# Editing an antibody Fv against a KilA-N/APSES-type domain

Our target was a KilA N-terminal/APSES-type HTH DNA-binding domain-containing protein from Cyanobacteriota, possibly just one domain of it.

Target sequence: MDLDIPLHLILAAMSDEGGMFKKTSAADFCARWTLDKKGVAIDQRGYREASKALLSELTGYQTTSTNIWLSDRERTPELVEKYLTLVDLVWMAEKLKEKAVDDSAKDM

Starting antibody Fv: VH: EVQLEESGPELVKPGASVKISCKASGYTFTDYDINWLRQKPGQGLEWIGWVYRGNTSINEKFKDKATLTADTSSSIVYMHLSSLTSDDNAVYFCTRGESIRAFDYWGEGTLLTVSS VL: DILMTQTPLSLPVSLGDQASISCRSSQSLFLVKDIYLLEWYLQKPGQSPTLLIYKATSRASGVPDRFSGSGSGTDFTLKISRVEAEDLGVYYCFQSVDPPYTFGAGTKLEVK

Modelled complex:
């Protein structure tokens, strides 16, 4: 984990919910990240397989479990959703840092 | 003017192999997948597999029966069916599709008859 | 594998009647947000199937508005508001959310 995540971004994400993060579903998580991490868009063949693999790599569960999470949020363990929510925050923070660096380069 | 041209009807002996073709025209071949489906006489439809940009996926039920290949330069997809029996009697369709836009264009079907 | 159960298997109608066909899946067909990968196809006698509905509710190009799809989760319905002779044939539901992709057994729409 990159410990250089801006505290400012973490505090902004927490403040609107009274210090609680809005939990992501596995399906919503993959909709945000499978293209970036696996190169497969949601409307391409192989999206489900790529999404199952991404979740398996992150959580250590087999693709039979990650397939269930993608199809049925109620059968997704709460701990998995909390974990994915933290990964989501970290990856969003990394993208915001990349945008800030790119905007600074453009200003030069 | 999207068209999928399948090869013509096949009459074969048990134990033989056959290679069915699907020629795509009227669109950019590599932008869409091509799927193969089977329909036995008087029965419903079964998905066999897809080909997309050099990748394939095969329904486990057909892994020892069917092999899918493509020639991108000619925009032709092939399905090779091996060790044919009367259980393989069917019409075989090719279709164009994307994961959320479904099978929007279909070939006319290839009738395969395995006779004793 | 996702099992797709269609009811009824045979649906006799008089022309001009409303028709309703049910499709139930053994697992949710949910992809993301409000998108379900459920499709309806019509196969007329001696012809290839044609796409009617995709994403559970979206009509394909050229499909009359008397066809409508609805449903979510595991329960989906195709409705035909006024059946015409050209609508006769076998209707199939289909899921493409998780391989192997699977069809229902079909519903034959026929004249009483």
């Amino acid at each position: 984990m990159d410990l250089d995540i801006p505290l400012h971004l973490i505090l902004a994400a927490m403040s609107d919910e009274g210090g609680m993060f809005k939990k992501t579903s596995a399906a919503d998580f993959c909709a945000r990240w499978t293209l970036d991490k696996k190169g497969v868009a949601i409307d391409q063949r192989g999206y489900r397989e790529a999404s199952k693999a991404l979740l398996s790599e992150l959580t250590g569960y087999q693709t039979t479990s990650t397939n269930i999470w993608l199809s049925d949020r109620e059968r997704t363990p709460e701990l998995v959703e909390k974990y994915l929510t933290l990964v989501d925050l970290v990856w969003m923070a990394e993208k915001l840092k990349e945008k800030a660096v790119d905007d600074s380069a453009k200003d030069m | 003017e999207v068209q999928l041209e399948e090869s013509g009807p096949e009459l074969v002996k048990p134990g033989a192999s056959v290679k069915i073709s699907c020629k795509a025209s009227g669109y950019t071949f590599t932008d869409y997948d091509i799927n193969w489906l089977r329909q036995k006489p008087g029965q419903g439809l079964e998905w066999i597999g897809w080909v997309y940009r050099g990748n394939t996926s095969i329904n486990e039920k057909f892994k020892d029966k069917a092999t899918l290949t493509a020639d991108t330069s000619s925009s032709i997809v092939y399905m090779h069916l091996s060790s044919l029996t009367s259980d393989d009697n069917a019409v075989y369709f090719c279709t164009r599709g994307e994961s959320i836009r479904a099978f929007d264009y279909w070939g006319e079907g290839t009738l395969l008859t395995v006779s004793s | 594998d996702i099992l797709m159960t269609q009811t009824p298997l045979s649906l006799p109608v008089s022309l001009g009647d409303q028709a309703s066909i049910s499709c139930r899946s053994s697992q949710s067909l949910f992809l993301v947000k409000d998108i379900y990968l459920l499709e309806w196809y019509l196969q007329k006698p001696g012809q290839s199937p044609t796409l009617l509905i995709y994403k559970a509710t979206s009509r394909a190009s050229g499909v009359p508005d008397r066809f409508s799809g609805s449903g979510s989760g595991t329960d989906f319905t195709l409705k035909i508001s006024r059946v015409e002779a050209e609508d006769l044939g076998v209707y199939y539901c289909f899921q493409s959310v998780d391989p192997p992709y699977t069809f229902g057994a079909g519903t034959k729409l026929e004249v009483k």

Every structure and binding effect you will meet here was inferred by computation, and none was measured.

## The CDR3 loops and CDR-L1

We began with p.Ile100Thr in the heavy chain (HC) and p.Leu31Pro in the light chain (LC), numbering sequentially along each chain, and the predicted effect was negative. HC Ile100 had rested against the target's Asp43, and LC Leu31 against its Ile42 and Tyr47. The variant could not be placed reliably. Threonine is more polar and proline constrains the backbone, so either may have disturbed the fit. The starting design remained the parent sequence, our best so far.

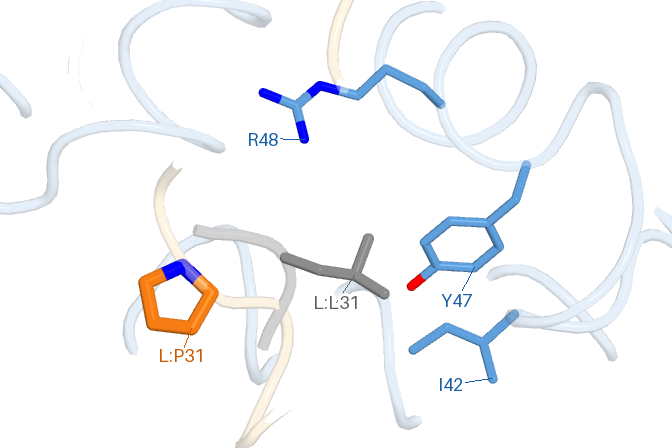
LC p.Leu31Pro is laid onto the earlier pose near target Ile42, Tyr47 and Arg48, with the old side chain gray, the new one orange and target residues blue. The close-ups each come from a single predicted structure, whose polar contacts are dashed; the text goes by what most predictions agree on, which may be fewer bonds.

Trial 2, LC p.Asp98Ile with LC p.Tyr101His, also gave a poorer predicted binder. LC Asp98 had formed a salt bridge with target Lys52 and a hydrogen bond with target Asn67, while LC Tyr101 only grazed target Arg45. Isoleucine can make neither polar interaction, which offered a plausible explanation, but the new pose was uncertain and there were two suspects.

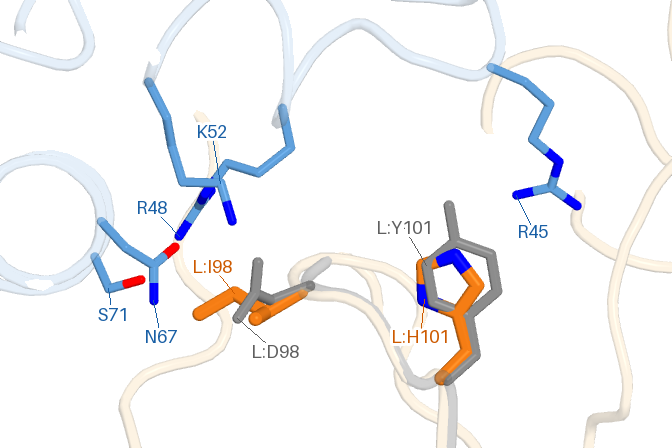
LC p.Asp98Ile and p.Tyr101His are overlaid on the earlier pose near target Arg45, Lys52 and Asn67.

In trial 3, HC p.Glu98Thr was computed to be favorable. The glutamate had put its negative charge close to that of the target's Asp43. With the shorter, neutral threonine, that pairing disappeared and the residue's backbone hydrogen-bonded to target Arg45. Relief of repulsion may have let the loop settle. This became the parent sequence.

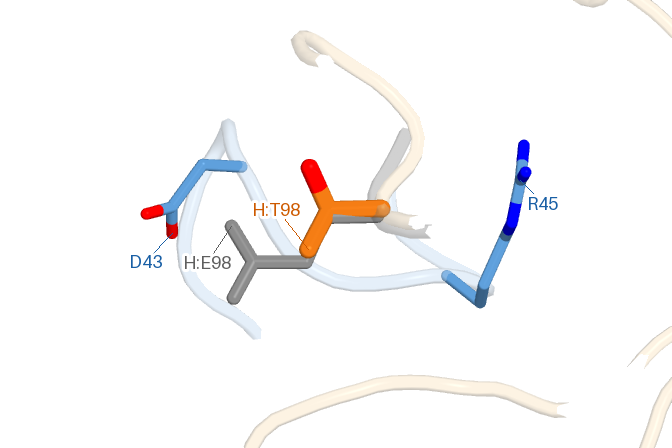
HC p.Glu98Thr is shown with target Asp43 and Arg45.

Trial 4 combined HC p.Thr98Glu, LC p.Phe30Leu and LC p.Val32Thr, and the modelled interface deteriorated sharply. In the parent sequence, HC Thr98 had its bond to target Arg45. LC Phe30 lay against target Ala27 and Ser71 and made a backbone hydrogen bond to target Arg48, and LC Val32 touched target Ile42. No trustworthy pose emerged. The returning glutamate probably hurt, and the smaller or more polar CDR-L1 residues may have added to it.

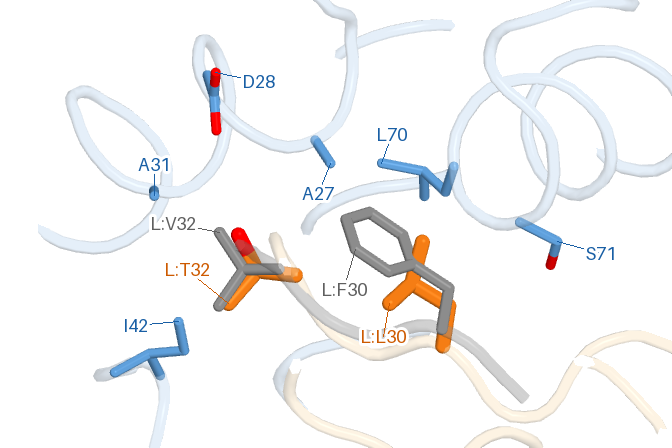
LC p.Val32Thr and p.Phe30Leu appear with target Ala27, Ile42 and Ser71.

HC p.Phe103Gln and LC p.Leu31Ala, in trial 5, had a strongly negative predicted effect. HC Phe103 had only brushed target Arg45, whereas LC Leu31 had covered target Ile42 and Tyr47. Again the binding arrangement was unresolved. Alanine may have been too short for that hydrophobic patch, though the phenylalanine could also have been supporting its own loop.

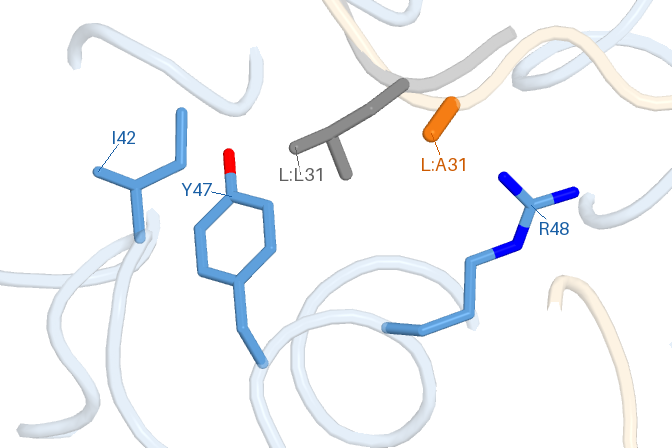
LC p.Leu31Ala is seen beside target Ile42, Tyr47 and Arg48.

For trial 6, LC p.Pro99Val, the predicted effect was essentially neutral. Valine leaned on the target's Glu49 as proline had, while LC Phe30 lost its contact with target Ser71. Either compact nonpolar residue seemed to serve, and the parent sequence stayed as it was.

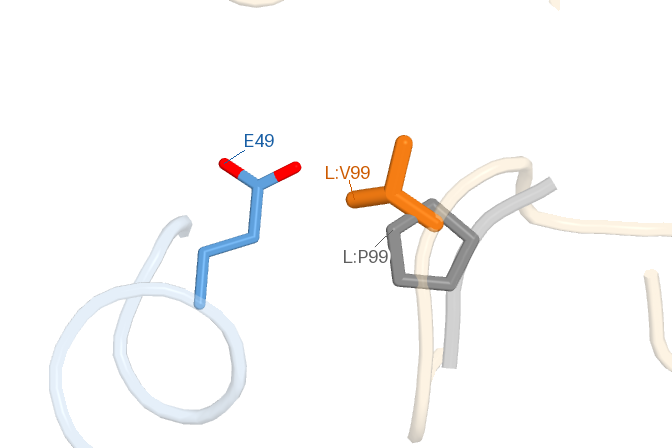
LC p.Pro99Val is shown next to target Glu49.

Trial 7 brought HC p.Thr98Glu, HC p.Ser99Thr and LC p.Lys33Gly, making a much poorer predicted binder. HC Thr98 had bonded to target Arg45, HC Ser99 to the backbone of target Asp43, and LC Lys33 had just reached target Asp28. The variant had no dependable pose. Notice the glutamate again, although its companions could share the blame.

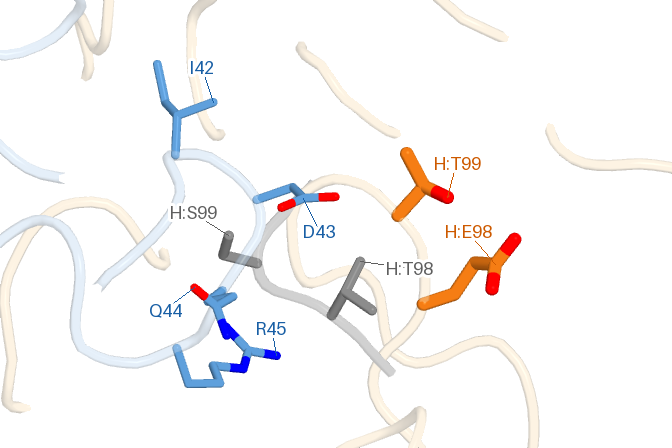
HC p.Ser99Thr and p.Thr98Glu are laid onto the earlier pose along target Ile42, Asp43, Gln44 and Arg45.

## The Ile42 to Arg45 loop and its neighboring helices

With LC p.Val32Tyr, in trial 8, the modelled interface improved. Valine had touched only the target's Ile42. Tyrosine kept that contact and extended to Asp28 and Ala31 on a target helix, and LC Asp98 now also lay against target Arg48. The broad ring apparently covered surface that valine could not reach, and it joined the parent sequence.

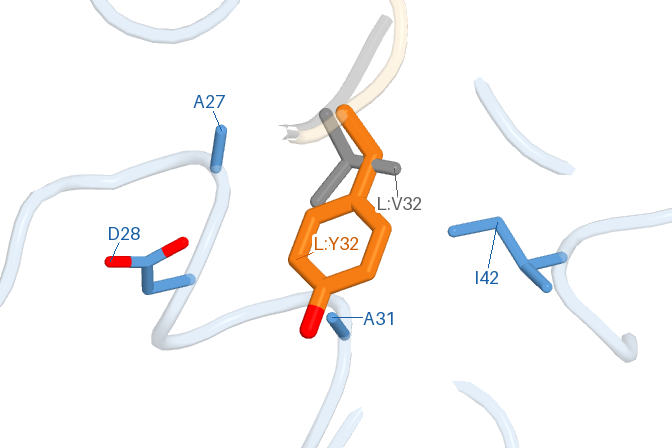
LC p.Val32Tyr is drawn with target Asp28, Ala31 and Ile42.

Trial 9, with HC p.Ser99Tyr, LC p.Asp98Gly and LC p.Pro99Asn, was computed to be highly unfavorable. HC Ser99 had been skimming target Asp43, LC Asp98 had engaged target Arg48 and Lys52, and LC Pro99 had met target Glu49. We had no credible new pose to inspect. Glycine could not keep the salt bridge to Lys52, and tyrosine may have crowded the target's loop, but neither was tested alone.

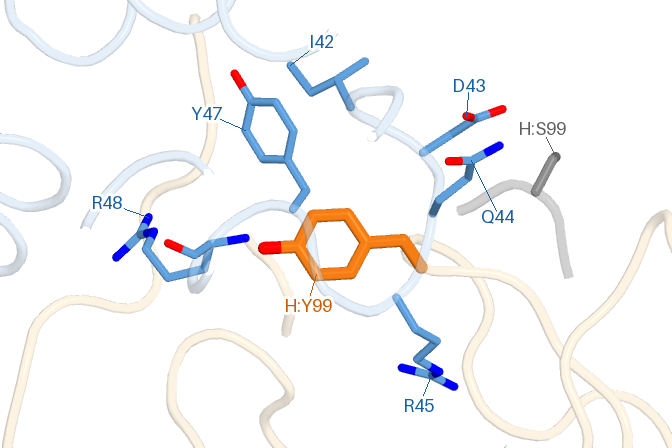
HC p.Ser99Tyr is superimposed on the earlier pose near target Asp43, Gln44 and Arg45.

Trial 10 joined HC p.Ser99Gly, LC p.Ser96Asn and LC p.Pro99Val, and the predicted effect was positive. Where serine had scarcely met target Asp43, HC Gly99 formed a backbone-to-backbone hydrogen bond with it. LC Asn96 stayed at the fringe of target Arg45, and LC Val99 kept the contact with target Glu49, a residue whose negative charge now lay near that of LC Asp98. Glycine may have let the backbones approach, though the credit belonged to the set. All three edits entered the parent sequence.

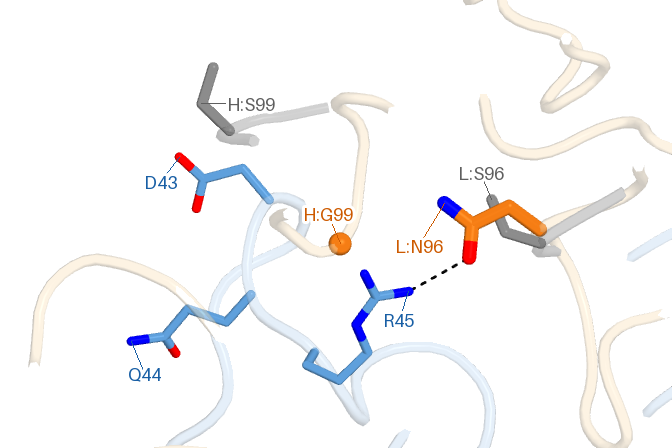
HC p.Ser99Gly and LC p.Ser96Asn are shown near target Asp43, Gln44 and Arg45, with the old binder laid onto the new pose.

After HC p.Gly97Ser and HC p.Thr98Glu, in trial 11, the modelled interface deteriorated greatly. HC Ser97 gained a hydrogen bond to target Arg45, which glycine had hardly contacted. But HC Glu98 lost threonine's backbone bond to that arginine and found no stable partner, and HC Gly99 lost its bond to target Asp43. So a new hydrogen bond did not guarantee progress, perhaps because the loop's backbone fit mattered more.

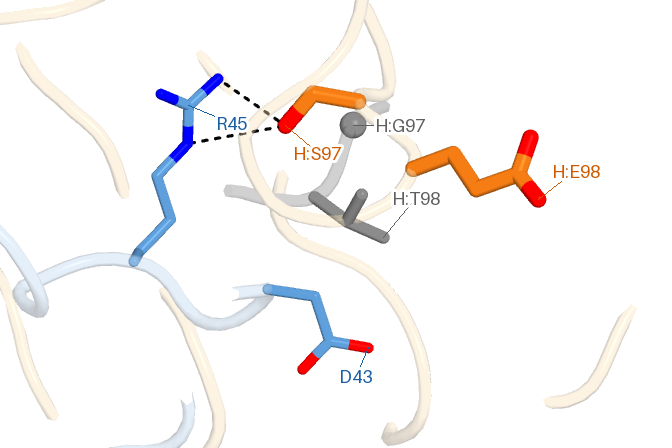
HC p.Thr98Glu and p.Gly97Ser appear beside target Asp43 and Arg45.

Trial 12, HC p.Thr98Asp with LC p.Tyr101Phe, left predicted binding about level. HC Asp98 preserved the backbone bond to target Arg45, LC Phe101 lay against that arginine as tyrosine had, and HC Tyr52 gained contact with it. This complicated our story about charge, because an acid was tolerated at HC 98, at least in this pairing. Glutamate's extra length may have been part of its problem. Neither edit was kept.

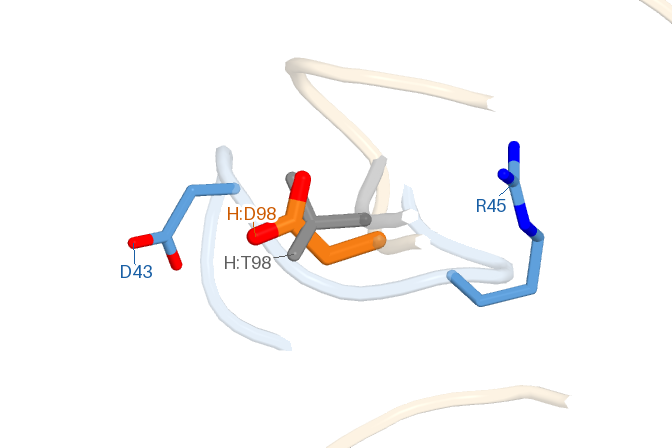
HC p.Thr98Asp is pictured with target Asp43 and Arg45.

## Arg48 and the surroundings of Arg45

HC p.Ile100Leu and LC p.Val97Asp produced a better predicted binder in trial 13. Leucine sat against target Asp43 just as isoleucine had. LC Val97 had been marginal to target Arg48, whereas aspartate pressed against it and formed a salt bridge. HC Tyr52 also gained contact with target Arg45. The new charge pair was the likeliest explanation, though it was not isolated, and both edits passed into the parent sequence.

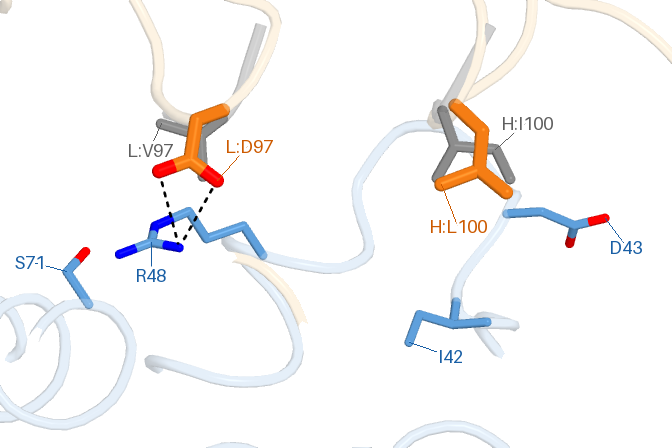
HC p.Ile100Leu and LC p.Val97Asp are shown with target Asp43 and Arg48.

In trial 14, HC p.Trp50Tyr, HC p.Gly99Ser and LC p.Val99Ser were together computed to be very unfavorable. HC Tyr50 still lay against target Arg45, with a smaller ring than tryptophan's. HC Ser99 touched that arginine and bonded to the backbone of target Asp43, replacing glycine's backbone-to-backbone link. LC Ser99, like valine, only brushed target Glu49. Elsewhere, LC Tyr101 lost a hydrogen bond to Arg45. The fit around the arginine may have loosened, but these modest changes did not fully explain so large a drop.

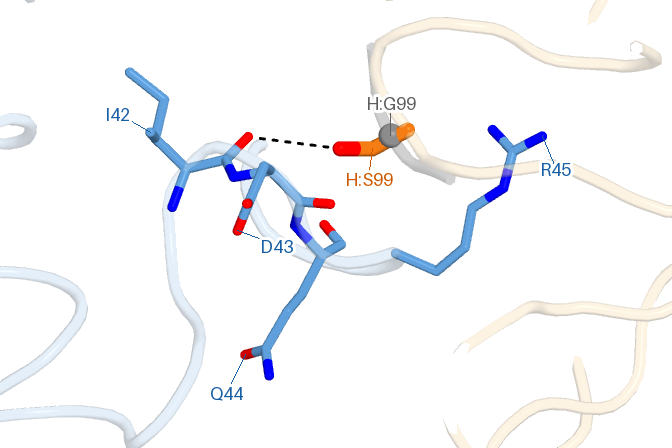
HC p.Gly99Ser is seen along target Ile42, Asp43, Gln44 and Arg45.

The predicted effect of trial 15, LC p.Phe30Met with LC p.Tyr101Leu, was negative. LC Phe30 had rested on target Ala27, while methionine made only glancing contacts with target Ala27, Arg48, Leu70 and Ser71. LC Leu101 lost tyrosine's hydrogen bond and close packing with target Arg45. Flat rings may suit these sites better than flexible aliphatic chains.

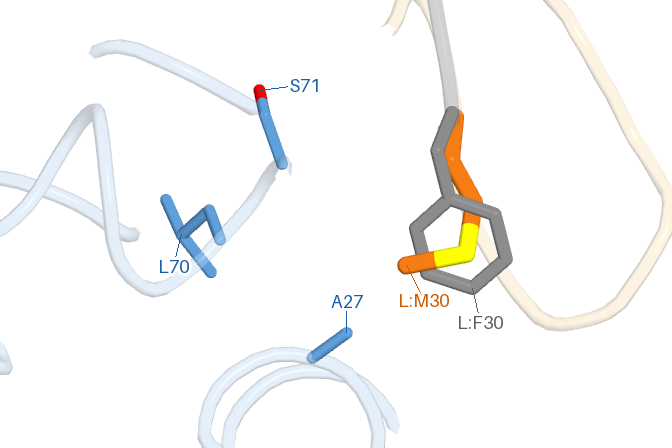
LC p.Phe30Met is drawn near target Ala27, Leu70 and Ser71.

Trial 16, HC p.Arg53Ala, made no appreciable predicted difference. The arginine had only grazed target Gln44, and alanine made no lasting contact, so there was probably little to lose. The parent sequence was retained.

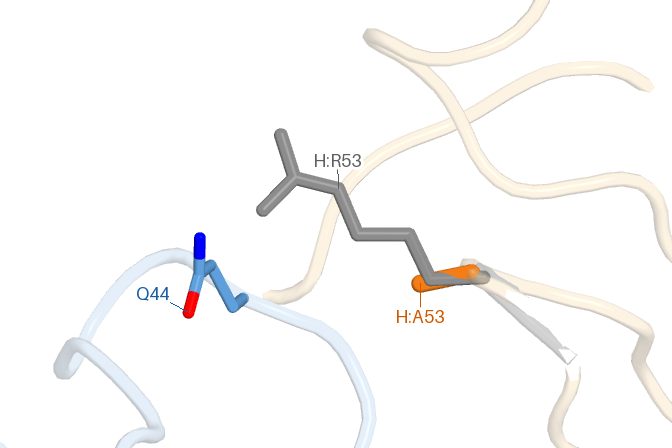
HC p.Arg53Ala is shown beside target Gln44.

## The whole interface

The best design overall came from trial 13. It carried HC p.Glu98Thr, p.Ser99Gly and p.Ile100Leu, and LC p.Val32Tyr, p.Ser96Asn, p.Val97Asp and p.Pro99Val. It was a far better predicted binder than the start, with a confidently modelled interface.

Final sequence: VH: EVQLEESGPELVKPGASVKISCKASGYTFTDYDINWLRQKPGQGLEWIGWVYRGNTSINEKFKDKATLTADTSSSIVYMHLSSLTSDDNAVYFCTRGTGLRAFDYWGEGTLLTVSS VL: DILMTQTPLSLPVSLGDQASISCRSSQSLFLYKDIYLLEWYLQKPGQSPTLLIYKATSRASGVPDRFSGSGSGTDFTLKISRVEAEDLGVYYCFQNDDVPYTFGAGTKLEVK

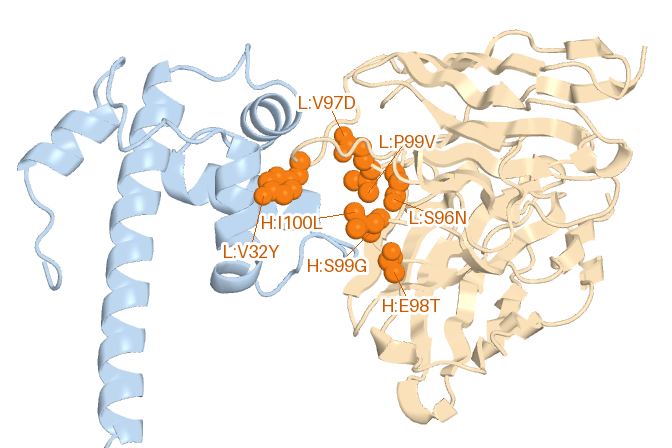
The final complex is shown with the target pale blue, the binder pale orange and side chains that differ from the start as orange spheres.

So what did this target want? The predictions favored surrounding its Arg45, with a salt bridge from HC Asp33, aromatic packing from HC Trp50, HC Tyr52 and LC Tyr101, and hydrogen bonds from LC Asn96, LC Tyr101 and the backbone of HC Thr98. Beside target Asp43, they favored a short side chain at HC 98, glycine at HC 99 and a branched hydrophobic residue at HC 100.

In CDR-L1, the models preferred substantial hydrophobic or aromatic side chains: LC Phe30 on target Ala27, LC Leu31 on target Ile42 and Tyr47, and LC Tyr32 spanning target Asp28, Ala31 and Ile42. In CDR-L3, they preferred aspartates at LC 97 and 98, facing target Arg48 and Lys52. HC 53 tolerated alanine, and LC 99 took proline or valine.

The predictions argued most clearly against glutamate at HC 98. With less certainty, because those edits came in groups, they also argued against shrinking the CDR-L1 hydrophobic residues, putting bulk at HC 99, removing the acid at LC 98, or reducing the aromatic cover around target Arg45.